A lysine on one of the helices marked out the binding site on this target, a DUF4019 domain-containing protein from Gammaproteobacteria. It put a positive charge beside a largely hydrophobic surface of helices, strands and loops. The binder was a nanobody of 122 residues, numbered here sequentially, as is the target. All structures and changes in binding came from computational prediction, and none was measured in the laboratory.

Target sequence: MKKLILILSLCISSVAWANPMSGSSAAQEWLNIIDAGQYGESWQKAGSFFKSQLSQNKWESILKGIRIPLGKVTSRAELSAKKYSTLPGVPDGKYLVIQFKTEFQNKKSSTETLTLSKNSGQWLPVGYFIN

Starting nanobody: QVQLVESGGGVVQAGGSLRLSCAASGSTFSRNVMAWYRQAPGNVRRLVAAISSSGDSTNYEDSVRGRFTISRDNAENTVSLQMNSLKPEDTAIYYCNVVILGGAGIFVGDSWGQGTQVTVSS

Here is the predicted structure of the unmutated complex.
Amino acid sequence: MKKLILILSLCISSVAWANPMSGSSAAQEWLNIIDAGQYGESWQKAGSFFKSQLSQNKWESILKGIRIPLGKVTSRAELSAKKYSTLPGVPDGKYLVIQFKTEFQNKKSSTETLTLSKNSGQWLPVGYFIN
Amino acid sequence: QVQLVESGGGVVQAGGSLRLSCAASGSTFSRNVMAWYRQAPGNVRRLVAAISSSGDSTNYEDSVRGRFTISRDNAENTVSLQMNSLKPEDTAIYYCNVVILGGAGIFVGDSWGQGTQVTVSS
Repeated sequence: MKKLILILSLCISSVAWANPMSGSSAAQEWLNIIDAGQYGESWQKAGSFFKSQLSQNKWESILKGIRIPLGKVTSRAELSAKKYSTLPGVPDGKYLVIQFKTEFQNKKSSTETLTLSKNSGQWLPVGYFIN
Repeated sequence: QVQLVESGGGVVQAGGSLRLSCAASGSTFSRNVMAWYRQAPGNVRRLVAAISSSGDSTNYEDSVRGRFTISRDNAENTVSLQMNSLKPEDTAIYYCNVVILGGAGIFVGDSWGQGTQVTVSS
């Protein structure tokens, strides 16, 4: 009885290292890559649908055009995180749409919308938009 | 889908100016990133300038910064490239490009115009 519990404890500890990231944690990690100006890495860590629609060079050009003029992020707070199985104009799937209220050095009021897909078994980015 | 038609190309002397225009038709123009690319003979197509959906954010290739200005008019569904102080090395086919967004800002591809020739004589 006690020996079986000890073995189970060790297995639980090993599994805790491999826990899948939540959608909000995956979003924050990806946004940190973009905030650091690592635009190529942000493409490499995006979902397969995203990569099939945009080349890395195209994505880097888009982000340079969007993020460089805004300056550094001065605050970011999650506003909402909503799950969808359907979205207009894209294949059906498992989507998480997260909105952030974000302030940049050169724009005090912005909304970042980050969409993740779970098609690969992990939440991976497939869309990003700033208003 | 979005269809793009470029105009305003032509032959101009070095130091001259041209204004390229790109008319977009279809849905979602105001929510897209628009760009101008160019392709010189024997070279790959390269980014010249990009503009955010709102028009608030722009980016330029270093060789055109200060000479070229990208702008957009979302009411008229157009993007323009004002090209001043033109040089022979600006000679290329110029292409308009749009990144197409689906629901929740998911990237669903891009669309290209047919291109317009710009030739700068010395």

In the starting model, that lysine, Lys58, formed a salt bridge with the binder's Asp110 and hydrogen bonds with its Tyr37 and Asn97. The nanobody's CDR3 loop laid Ile106 and Phe107 against hydrophobic target residues and made backbone hydrogen bonds to the target's Pro88 and Val126.

The first change, V33I in CDR1, left predicted binding about the same. Val33 had rested against the target's helical Ile62, whereas the longer isoleucine found no lasting partner, and the backbone bond from the binder's Phe107 to Val126 disappeared. Valine stayed.

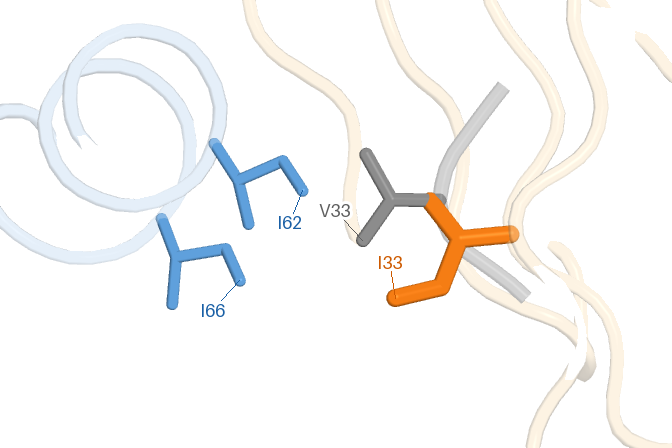
V33I near the target's Ile62 and Ile66, with the old side chain gray, the new one orange and target residues blue. Each close-up shows one of several predicted models, with close polar atoms joined by dashes; only those that persist from model to model count as bonds in the text.

L101F, in CDR3, gave a large predicted gain. The leucine had made no consistent contact, but phenylalanine reached the target's Ile62 and Phe129, probably because a broad ring could span the hydrophobic surface between helix and strand. The pose shifted as well. The binder's Gly105 formed a backbone hydrogen bond with Tyr128, Val33 met Ile66 and Phe107 met Gln53, while the bond from Gly103 to Pro88 and some hydrophobic contacts were lost. This became the best design so far.

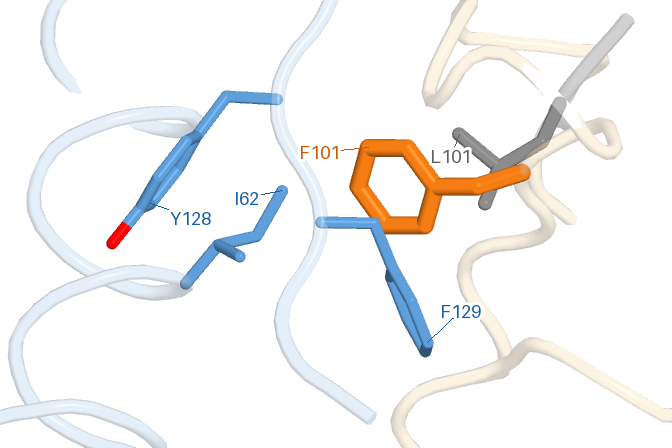
L101F beside the target's Ile62, Tyr128 and Phe129.

With F107G, also in CDR3, the design was a far poorer predicted binder. Phe107 had lain against the target's Gln53 and Leu54, and without it the model could not place the nanobody reliably. Glycine both removed a large nonpolar surface and loosened the backbone, and either could have mattered. Phenylalanine was retained.

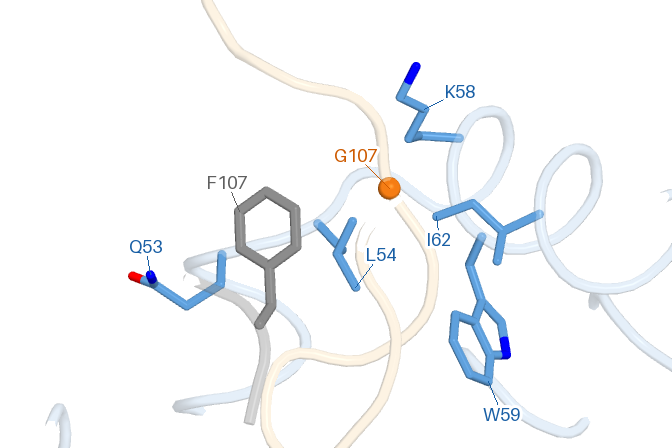
F107G laid onto the earlier design's pose, near the target's Gln53, Leu54 and Trp59.

In CDR2, S57K brought a predicted loss. The serine had only grazed the target's Pro69 and Leu70. Lysine reached Leu70 and Lys107 and hydrogen bonded to the backbone of Asn106, but it also brought a positive charge close to that of Lys107. Repulsion may have outweighed the added contacts, and the change was dropped.

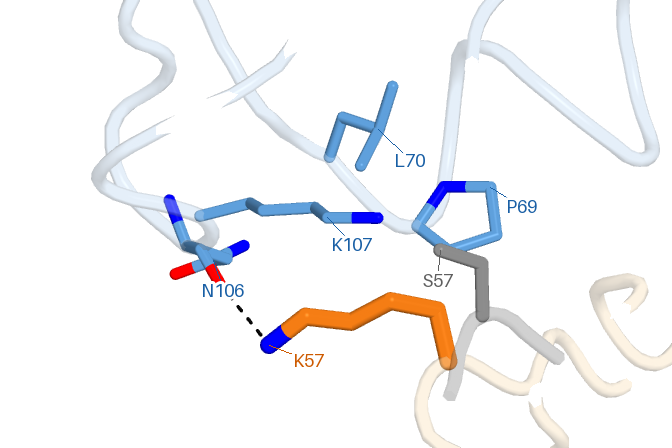
S57K with the target's Pro69, Leu70, Asn106 and Lys107.

G102N, in CDR3, produced a better predicted binder. The glycine had had no regular partner, while asparagine hydrogen bonded to the backbone of the target's Pro88. A small polar side chain suits a loop with exposed backbone groups, and this one plausibly restored a tether to the loop that Gly103 had once held. In CDR2, Asp56 also came against the target's Lys107, and Ser57 bonded to the backbone of Ile66. The design carrying L101F and G102N was now the best so far.

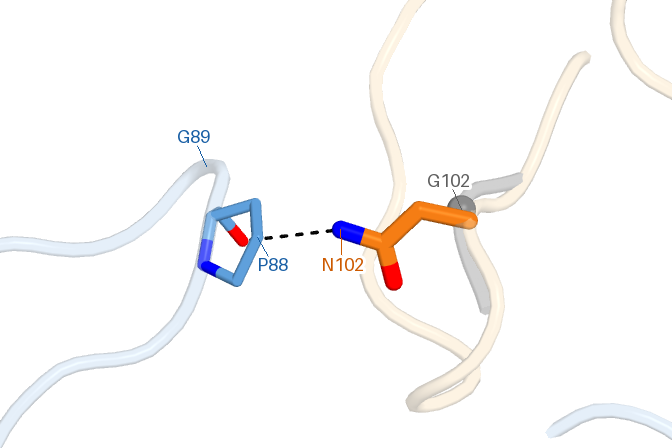
G102N next to the target's Pro88 and Gly89.

Further along CDR3, G105L was expected to hurt greatly. Gly105 had paired backbone to backbone with the target's Tyr128, and the leucine variant had no dependable modelled pose. Such a close approach to a strand may have left no room for a side chain, or required a backbone shape that glycine adopts most easily. Glycine stayed.

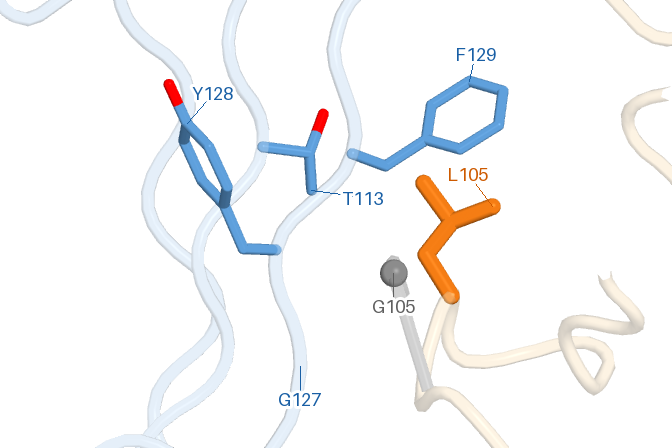
G105L near the target's Thr113, Gly127, Tyr128 and Phe129.

The neighboring change, A104L, made a poorer predicted binder. Leucine kept the backbone hydrogen bond that alanine had made to the target's Thr115 and added contacts with Leu87, Pro88 and Val97. These looked chemically suitable and did not explain the loss, although the extra bulk may have strained the loop. The change was not kept.

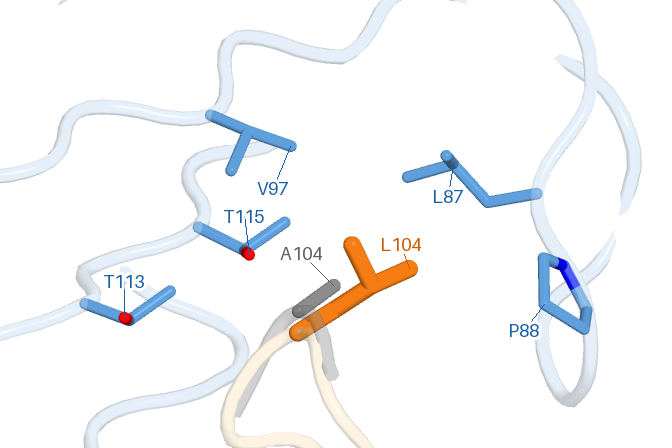
A104L among the target's Leu87, Pro88, Val97 and Thr115.

I106T, in the same loop, led to a large predicted loss. Isoleucine had fitted against the target's Val90, Thr115 and Val126, but threonine kept only the contact with Val90. Both side chains branch close to the backbone, so the likely faults were the shorter reach of threonine and its hydroxyl in mostly nonpolar surroundings. Isoleucine remained.

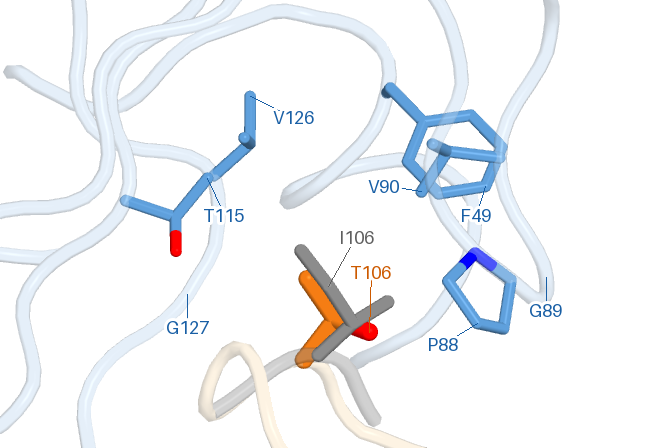
I106T with the target's Val90, Thr115 and Val126.

The CDR2 change S52Y was also expected to hurt badly. Serine had just brushed the target's Ile66, whereas tyrosine lay against Ile66, Phe129 and Ile130 and hydrogen bonded to the Ile130 backbone. Elsewhere the binder's Val99 met Lys58, but Val33 lost Ile66, Ala50 lost Gly65 and Asp56 lost Lys107. The ring seemed to have won its contacts by displacing its neighbors, and it was discarded.

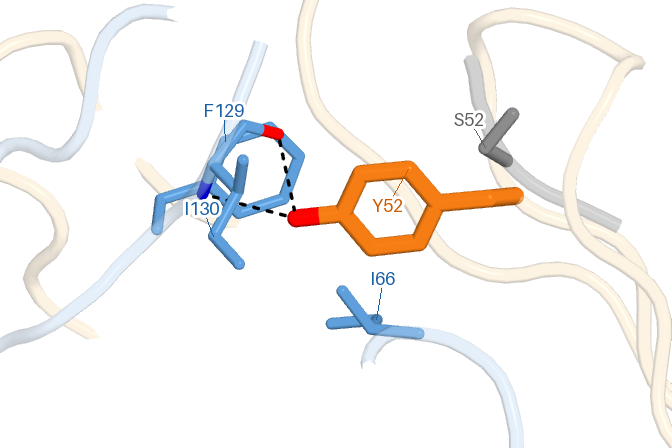
S52Y beside the target's Ile66, Phe129 and Ile130.

D110E, late in CDR3, made no appreciable difference to predicted binding. Glutamate preserved the salt bridge to the target's Lys58 and also lay along that side chain, while the binder's Tyr37 regained its hydrogen bond to it. The flexible lysine apparently accommodated an acid of either length. The best design so far kept its aspartate.

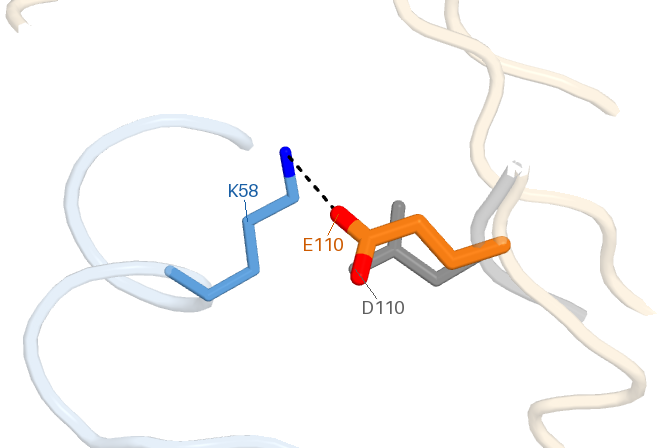
D110E facing the target's Lys58.

Back at position 101, F101V gave a far poorer predicted binder. The ring had rested on the target's Phe129, and with valine no trustworthy arrangement of the complex emerged. Since leucine had also fared much worse than phenylalanine, hydrophobicity alone seemed insufficient without the reach and flat face of a ring. Phe101 stayed.

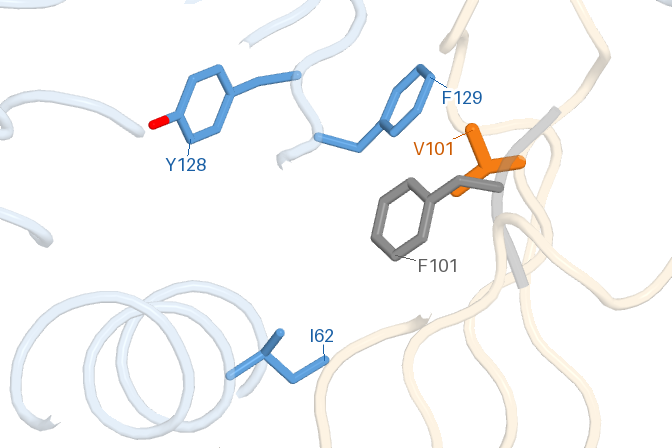
F101V near the target's Ile62, Tyr128 and Phe129.

S53R, in CDR2, caused a large predicted loss. Serine had sat at the fringe of the target's Phe129, and arginine found no stable partner, although the binder's Phe101 picked up Ile62. The contacts gave no clear explanation, but a long, charged side chain may have been hard to accommodate there. Serine was retained.

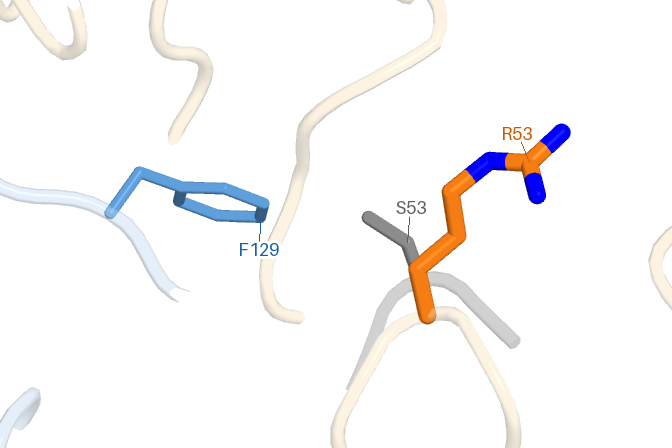
S53R near the target's Phe129.

With S57E, predicted binding was essentially unchanged. In place of the serine's hydrogen bond to the target's Ile66 backbone, glutamate touched Pro69 and Leu70 and formed a salt bridge with Lys107. Phe101 gained Ile62, but the binder's Asp56 lost its own contact and salt bridge with Lys107, so one acid had in effect replaced another. Together with S57K, this suggested that the position tolerated negative charge better than positive. Ser57 was kept.

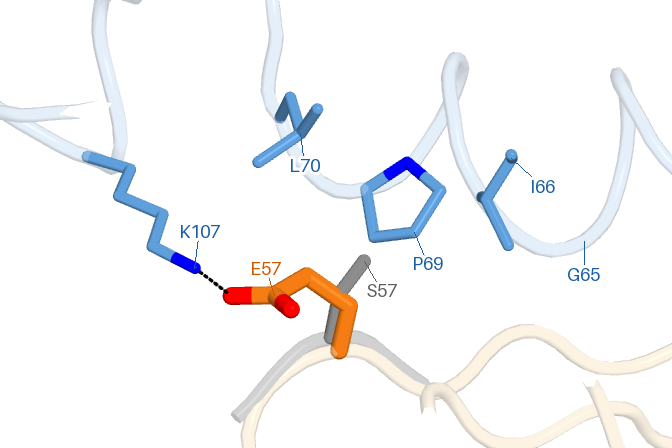
S57E with the target's Ile66, Pro69, Leu70 and Lys107.

G105H resulted in a large predicted loss. The model no longer settled on a credible pose, where glycine had supported the backbone bond to the target's Tyr128. Histidine and leucine differ widely in chemistry, so their similar outcomes pointed to bulk or backbone geometry. Glycine again remained.

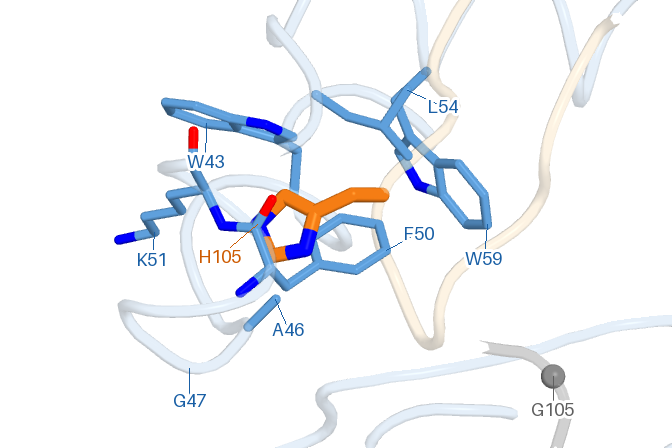
G105H laid onto the earlier design's pose, with target residues including Trp43, Phe50, Leu54 and Trp59.

In CDR1, R31A yielded a much poorer predicted binder. Alanine still touched the target's Phe129, as arginine had, and the binder's Val33 now touched it too. The contacts therefore did not account for the loss, though arginine may have covered more of the ring or supported the nearby loops. The change was set aside.

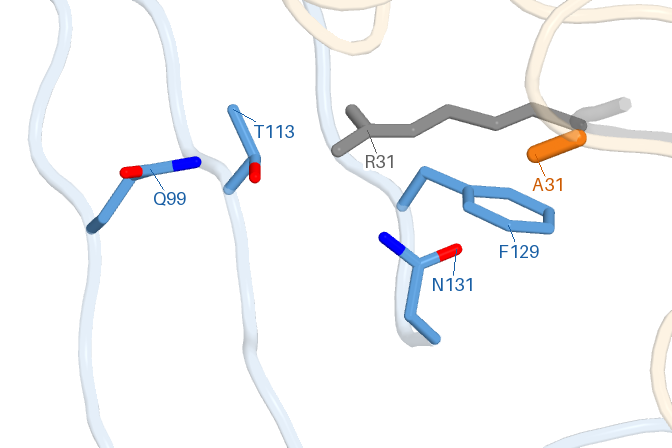
R31A near the target's Gln99, Thr113, Phe129 and Asn131.

The best design overall carried L101F and G102N. It was a far better predicted binder than the starting nanobody, and its interface was modelled with confidence.

Final nanobody: QVQLVESGGGVVQAGGSLRLSCAASGSTFSRNVMAWYRQAPGNVRRLVAAISSSGDSTNYEDSVRGRFTISRDNAENTVSLQMNSLKPEDTAIYYCNVVIFNGAGIFVGDSWGQGTQVTVSS

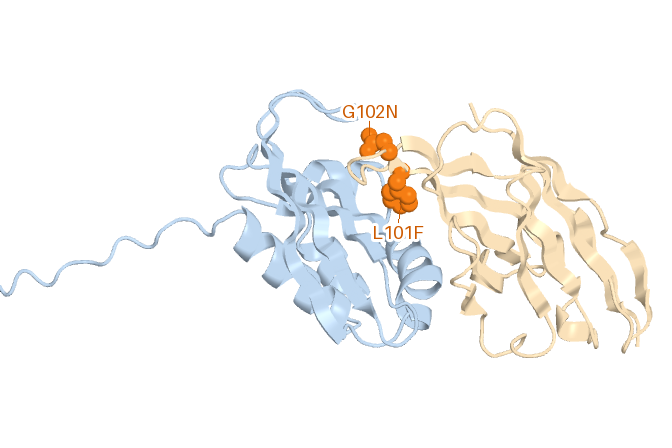
The final complex, with the target pale blue, the binder pale orange and the side chains changed by L101F and G102N as orange spheres.

For this target, the predictions favored an interface carried mainly by CDR3. They called for an aromatic ring at binder position 101 against the target's Phe129, asparagine at 102 to bond with the Pro88 backbone, a small residue at 104, and glycine at 105 to pair with Tyr128. Isoleucine at 106 suited the patch formed by Val90, Thr115 and Val126, and phenylalanine at 107 suited Gln53 and Leu54. Either acid at 110 served Lys58. Outside CDR3, they favored keeping arginine at 31, small residues at 52 and 53, and an acid within reach of the target's Lys107. They disfavored shrinking the hydrophobic anchors, placing a positive charge at 57, and adding bulk at 52, 53, 104 or 105, even where the larger side chain made new contacts of its own.